The nanobody covered a mostly helical surface near the N-terminus of the protein-lysine N-methyltransferase EFM4 from Microbotryomycetes. CDR1 and CDR2 lay along the helical face, and CDR3 reached toward the adjoining loops. All structures and outcomes were computed rather than measured, with each mutation judged by how a structure predictor scored the interface.

Target sequence: MADLAASGDAPELGAPLPPSRLGTQDHWNSVYEREVKMFNEIGDEGEVWFGEDSAQDMVEWAEEHFPHLDGRILDLGTGNGQLLFAFSAAGYTSLTGVDYSPLSIQLAESVLAARLASDEHTVSSPPPSFFTADILDVALGETVPHVTDSEEKWDLVTDKGTYDAVCLSDEVRQGRNLRELYVESVSKLLQPGGLFLITSCNWTQAELEKAFVTPASGLSVHSHVPRASFQFGGSTGSSITTVAFEKQ

Starting nanobody: QVQLQESGGGLVQPGGSLRLSCAASGFTFSYAIMSWVRQAPGEGREWVSDISVDSDYKFYADSVKGRFTIARDNVKNTLYLLMDSLKSDDTAVYYCARDKIIPGRNFDGFFDHWGQGTQVTVSS

Co-folded model of the target and the binder:
Amino acid sequence: MADLAASGDAPELGAPLPPSRLGTQDHWNSVYEREVKMFNEIGDEGEVWFGEDSAQDMVEWAEEHFPHLDGRILDLGTGNGQLLFAFSAAGYTSLTGVDYSPLSIQLAESVLAARLASDEHTVSSPPPSFFTADILDVALGETVPHVTDSEEKWDLVTDKGTYDAVCLSDEVRQGRNLRELYVESVSKLLQPGGLFLITSCNWTQAELEKAFVTPASGLSVHSHVPRASFQFGGSTGSSITTVAFEKQ
Amino acid sequence: QVQLQESGGGLVQPGGSLRLSCAASGFTFSYAIMSWVRQAPGEGREWVSDISVDSDYKFYADSVKGRFTIARDNVKNTLYLLMDSLKSDDTAVYYCARDKIIPGRNFDGFFDHWGQGTQVTVSS
Repeated sequence: MADLAASGDAPELGAPLPPSRLGTQDHWNSVYEREVKMFNEIGDEGEVWFGEDSAQDMVEWAEEHFPHLDGRILDLGTGNGQLLFAFSAAGYTSLTGVDYSPLSIQLAESVLAARLASDEHTVSSPPPSFFTADILDVALGETVPHVTDSEEKWDLVTDKGTYDAVCLSDEVRQGRNLRELYVESVSKLLQPGGLFLITSCNWTQAELEKAFVTPASGLSVHSHVPRASFQFGGSTGSSITTVAFEKQ
Repeated sequence: QVQLQESGGGLVQPGGSLRLSCAASGFTFSYAIMSWVRQAPGEGREWVSDISVDSDYKFYADSVKGRFTIARDNVKNTLYLLMDSLKSDDTAVYYCARDKIIPGRNFDGFFDHWGQGTQVTVSS
């Protein structure tokens, strides 16, 4: 009888994903070239990552668990700004978005300007602010303008798809992978008692918990947004996971 | 109905060249980031190249960099792959794909539509 050892048939929980172009700045610049073109030509504000319902689910979570409308909110990898526009419409007034792509920030600012000129959208006063920044520099000990140059840290940090993209990079900075730097940056950005809310399409709740809850991070599981899961055609379909962590 | 149809594959000697074409219809081609993907026999799919909507950004896998050139014609709604200095390792079915800009865990999560594929065979 042949040896029936099954070791190596099941992947480890949270194993690294193969690198892809989705983890590079050049790729994201090409994405935002498209979105700027569509905004300029037809007024399309761009893709809402994981759909409008995902952004609204994050806002509804905040209305229940983070009702402080003047709490300091930082959105990581803000893209075209749509998540912060959703928070703005819900009455949150301290909204900052960052992305390392200057084109994404240009787009977010153009969309904001159009919304301020229109009666169709509620925009908080003051409106969201957007800045080009690479938040991985926080873990590397750099002062990041508009992100780390205040004495106060952040009360809520949001991520909708950004960790997913970071995990697709094989880049190393100062001997450290970007996934490790991202978790450390998030930890350093948060006030004690501050919250980190992440929506991912690449990682399960258990995988996100393993990645973000470590002795070094000082984060613990706070809550999650319940969702129905689907099996589709004999494989797990594309589903999203939304989890909140609390800085101790 | 989104359709992508590849052509231009065939049998070629090592060091030879081929030009692949992909005719696109059923969507606004000039608003789509487009990719070439290949699958060698018995292997998983491998991303080869992509091109931005106005061709300002072109990207290549390390295995093909310097040998392959991606191009697009937004008037004719056609994607191209110029393949030079072909090697036996380039033998594969080549697919045209439209990028889905939302990150995905598996390879199929990166693209929302695929062509039928065209066979490229580099015979030594």

Residues were numbered sequentially along each chain, not by an antibody scheme. Each variant carried mutations in the nanobody and was compared with its parent, the best design up to that point.

S30K altered CDR1 Ser30, which made a backbone hydrogen bond to target Lys37. The variant was comparable by the score and was not kept. The lysine lay against target Lys37 and formed a salt bridge with Glu41, whose benefit may have been offset by the cost of ordering a flexible side chain.

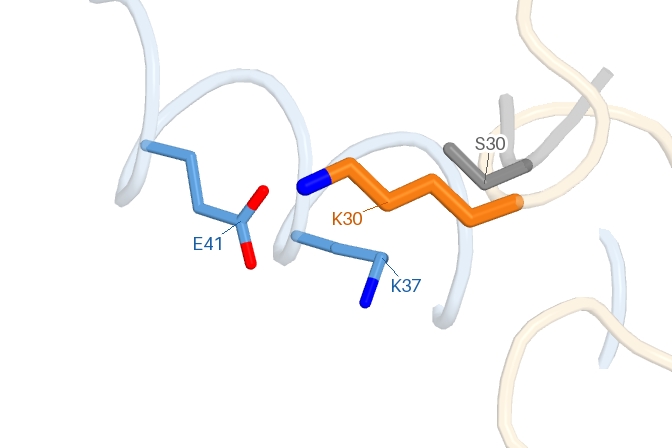
S30K near target Lys37 and Glu41, with the old side chain gray, the new one orange and target residues blue. The close-ups each come from a single predicted structure, whose polar contacts are dashed; some don't hold up in repeat predictions, and the text doesn't count them.

V53Q replaced a CDR2 valine that rested against target Glu33 and Arg34. The calculation disfavored it. No reliable binding pose emerged, but a compact nonpolar group may suit the aliphatic stems of these charged residues better than a longer amide.

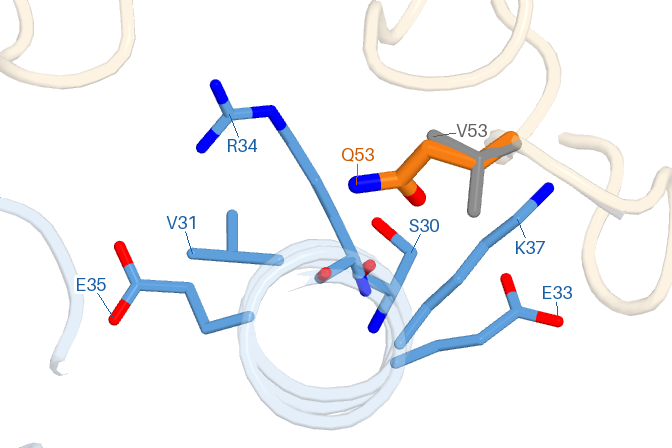
V53Q overlaid on the parent's pose, near target Glu33, Arg34 and Lys37.

In CDR3, I101L changed an isoleucine that contacted target Val31 and Glu47. This variant was superior by the score and became the parent. Leu101 touched target Val31 and Arg34, and binder Pro103 gained a backbone hydrogen bond to target Asn202. Moving the side-chain branch away from the backbone may have let the loop settle more closely.

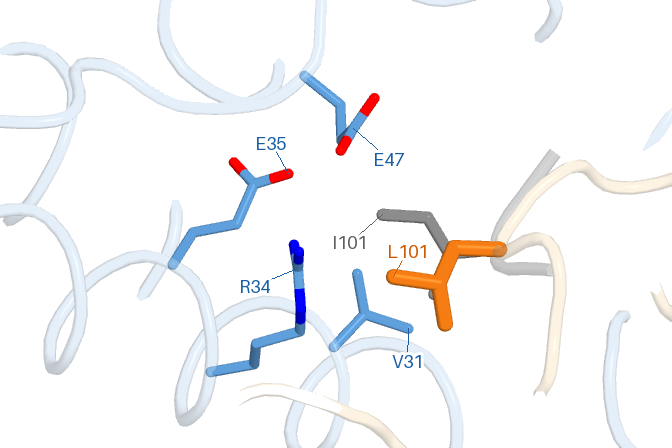
I101L with target Val31, Arg34 and Glu47.

F59R and R105K were made together. CDR2 Phe59 had lain against target Asp26 and His27, while CDR3 Arg105 touched target Leu17 and Asn202 and hydrogen-bonded to the latter through both backbone and side chain. The pair was strongly disfavored by the calculation, and the nanobody could not be placed with confidence. Lost aromatic packing was a plausible cause, although neither mutation was isolated.

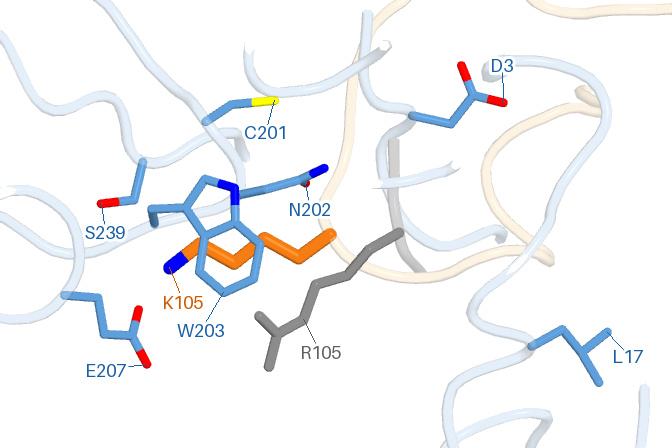
R105K with target Leu17, Asn202 and Glu207.

P103V replaced the CDR3 proline that sat among target Trp28, Trp49, Asp164 and Ala165 and made the backbone bond to Asn202. The score was essentially unchanged, and proline was retained. Of those contacts, valine kept only Trp28 and Asp164, so the contacts did not explain why it was tolerated.

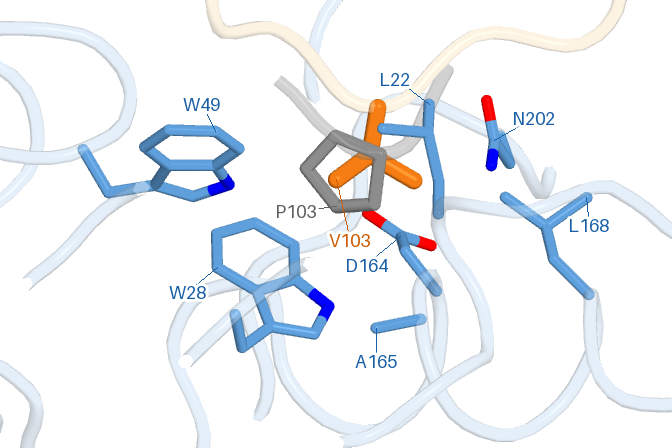
P103V among target Trp28, Trp49, Asp164 and Ala165.

D99E lengthened a CDR3 aspartate that formed a salt bridge with target Arg21. The variant was inferior by the score and yielded no dependable pose. Since the charge was conserved, the reach of the carboxylate probably mattered.

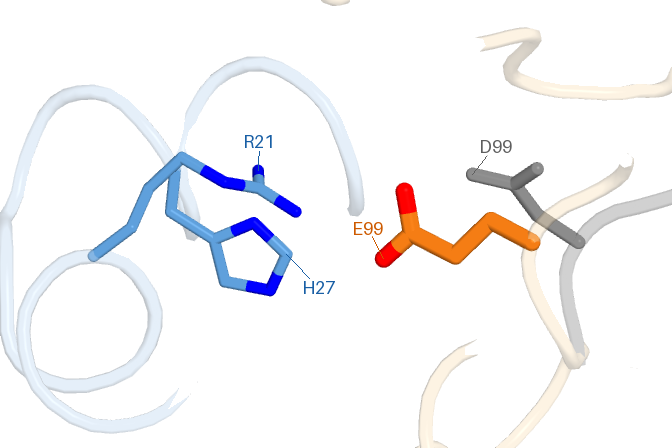
D99E beside target Arg21 and His27.

S35Y put a large ring at CDR1 Ser35, which only grazed target Arg21. It was disfavored by the calculation. The binding geometry was uncertain, but tyrosine may have crowded the region where binder Trp47, Asp50 and Asp99 met that arginine.

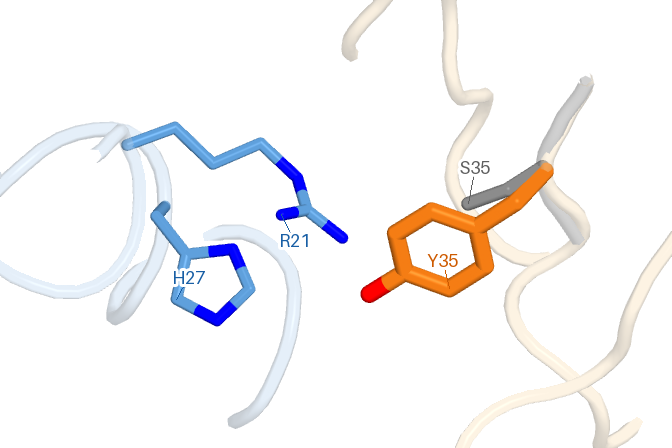
S35Y overlaid on the parent's pose, near target Arg21 and His27.

The next variant combined Y31V and S52Q. CDR1 Tyr31 had packed against target Lys37, Met38, Glu41 and Ile42, with a hydrogen bond to Glu41 and a backbone bond to Arg34. CDR2 Ser52 had touched target Ser30 and hydrogen-bonded to Glu33. The combination was far inferior by the score and gave no credible pose. It may have disturbed two footholds on the helix at once.

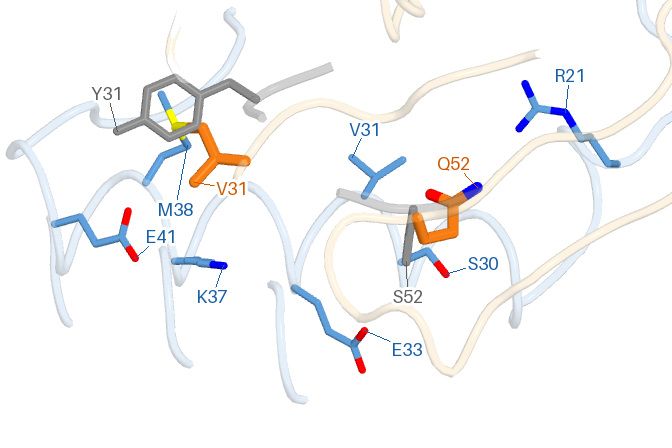
Y31V and S52Q with target Ser30, Glu33, Met38 and Glu41.

Y31V was then made alone, removing the same ring from target Lys37, Met38, Glu41 and Ile42. The calculation disfavored it, though less than the pair, which suggested that S52Q had added to the earlier loss. The pose was again unresolved. Valine probably could not span this patch, and it had no hydroxyl to offer target Glu41.

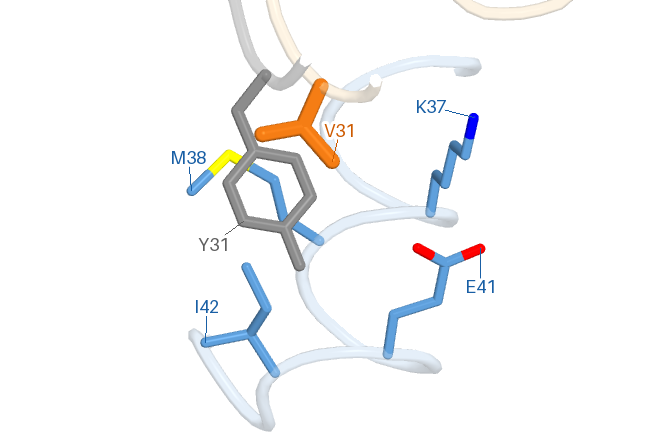
Y31V with target Lys37, Met38, Glu41 and Ile42.

S30K was tried again on the parent carrying I101L, where binder Ser30 still made its backbone bond to target Lys37. Here it was favored by the calculation and was carried forward. The lysine only brushed target Lys37 and Glu41. Longer-range attraction to Glu41 was possible, but the contacts did not explain why the two backgrounds responded differently.

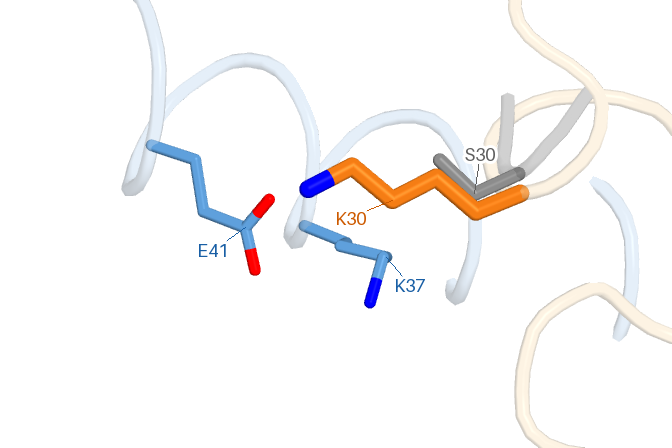
S30K beside target Lys37 and Glu41.

G104S and F110L were introduced together in CDR3. Gly104 had made glancing contact with target Leu22, Leu168, Cys201 and Asn202, and Phe110 had leaned on target Leu22. The variant was superior by the score, and both mutations entered the parent. Each new residue kept its predecessor's contacts. Serine may have stiffened the loop, or leucine may have fitted more easily, but their effects could not be separated.

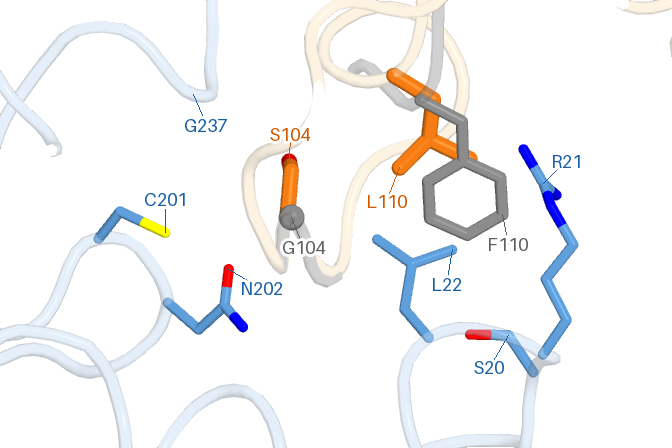
G104S and F110L near target Leu22, Cys201 and Asn202.

R105Y exchanged the arginine that touched target Leu17 and was doubly hydrogen-bonded to Asn202. The calculation showed no clear preference, so the parent stood. Tyrosine preserved the packing against both residues and the bond from its own backbone, suggesting that the lost side-chain hydrogen bond contributed little.

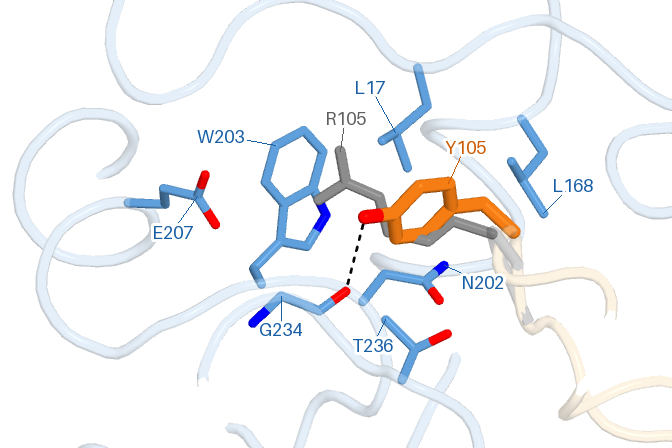
R105Y with target Leu17, Asn202 and Trp203.

Y31M replaced the CDR1 tyrosine, which in this parent contacted target Lys37, Met38 and Ile42 and hydrogen-bonded to Glu41 and, through the backbone, Arg34. The result was markedly inferior by the score. Methionine kept the backbone bond and lay against target Lys37, Met38 and Glu41, but lost the Ile42 contact and the Glu41 hydrogen bond. Together with Y31V, this implied that hydrophobicity alone could not stand in for a ring bearing a hydroxyl.

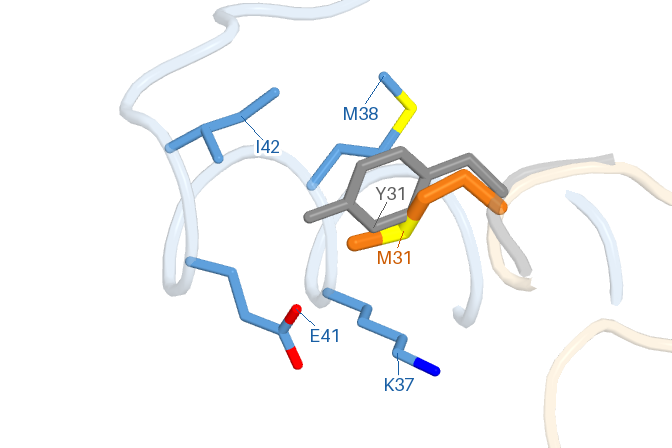
Y31M with target Lys37, Met38, Glu41 and Ile42.

Y57H and F59T changed two CDR2 aromatics: Tyr57 had covered target Asn29, Ser30 and Glu33, and Phe59 target Asp26, His27 and Ser30. The calculation strongly disfavored the pair. His57 touched target Ser30 and hydrogen-bonded to Glu33, whereas Thr59 merely skimmed target Arg21. Binder Ser52 and Asp56 also lost their hydrogen bond and packing, respectively, with target Glu33. Reduced coverage of the helix was the likely cause, though neither mutation could be singled out.

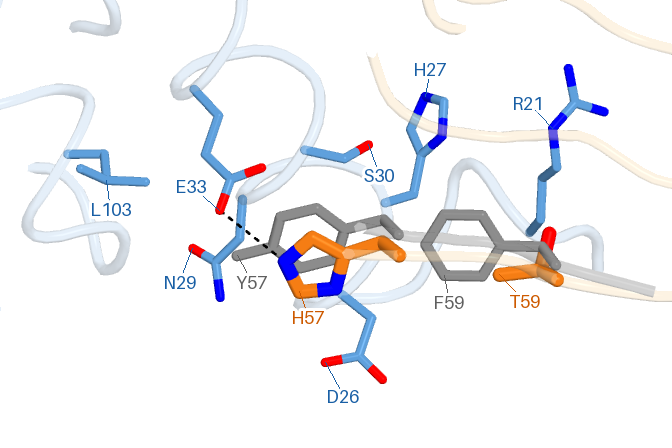
Y57H and F59T with target Asp26, His27, Asn29, Ser30 and Glu33.

R105A truncated the CDR3 arginine that lay against target Leu17 and Asn202 and hydrogen-bonded to the latter. The variant was favored by the calculation and was adopted. Alanine still touched both residues and kept its backbone bond to target Asn202. As with R105Y, the arginine side chain appeared dispensable, and a methyl group may have supplied the useful packing with less bulk to accommodate.

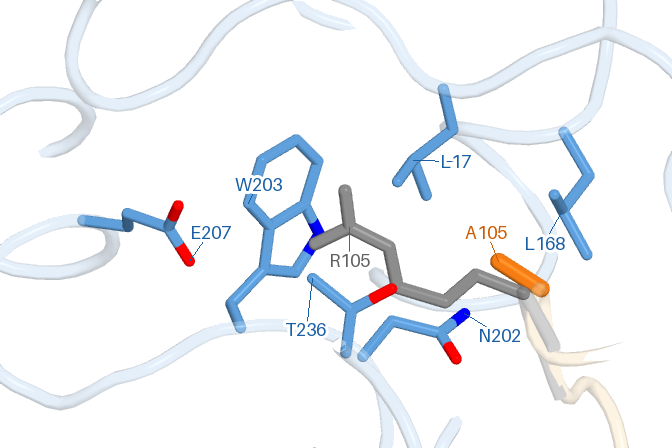
R105A with target Leu17, Leu168 and Asn202.

The best design carried S30K, I101L, G104S, R105A and F110L. It was far superior to the start by the score, and its interface was predicted with confidence.

Final nanobody: QVQLQESGGGLVQPGGSLRLSCAASGFTFKYAIMSWVRQAPGEGREWVSDISVDSDYKFYADSVKGRFTIARDNVKNTLYLLMDSLKSDDTAVYYCARDKLIPSANFDGLFDHWGQGTQVTVSS

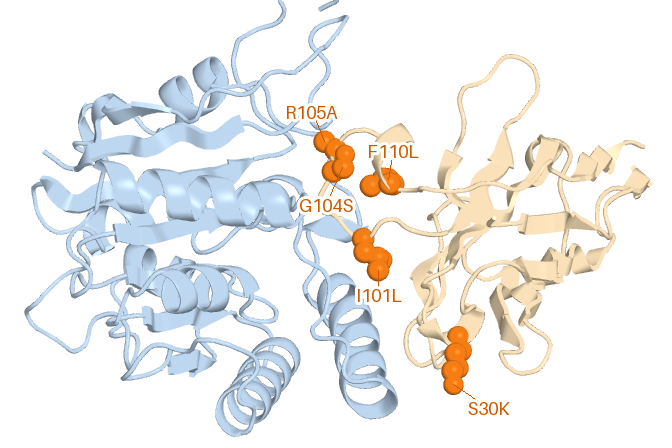
The final complex, with the target pale blue, the binder pale orange and side chains that differ from the start as orange spheres.

Overall, the predictions favored aromatic coverage of the target helix: binder Tyr31 over target Lys37, Met38, Glu41 and Ile42, and, on the evidence of paired mutations only, binder Tyr57 and Phe59 over the stretch from target Asp26 to Glu33. Between them, the compact binder residues Val53 and probably Ser52 were preferred. Charges were paired in the final model, with binder Asp50 and Asp99 meeting target Arg21, binder Asp54 meeting target Lys37, and binder Lys30 meeting target Glu41. In CDR3, the calculation favored Leu101, Ala105 and the combination of Ser104 and Leu110, accepted proline or valine at position 103, and placed the loop backbone against target Asn202. The changes it suggested avoiding were aliphatic replacements for Tyr31, joint replacement of the two CDR2 aromatics, and larger side chains at binder positions 35, 53 and 99, even when the charge was conserved.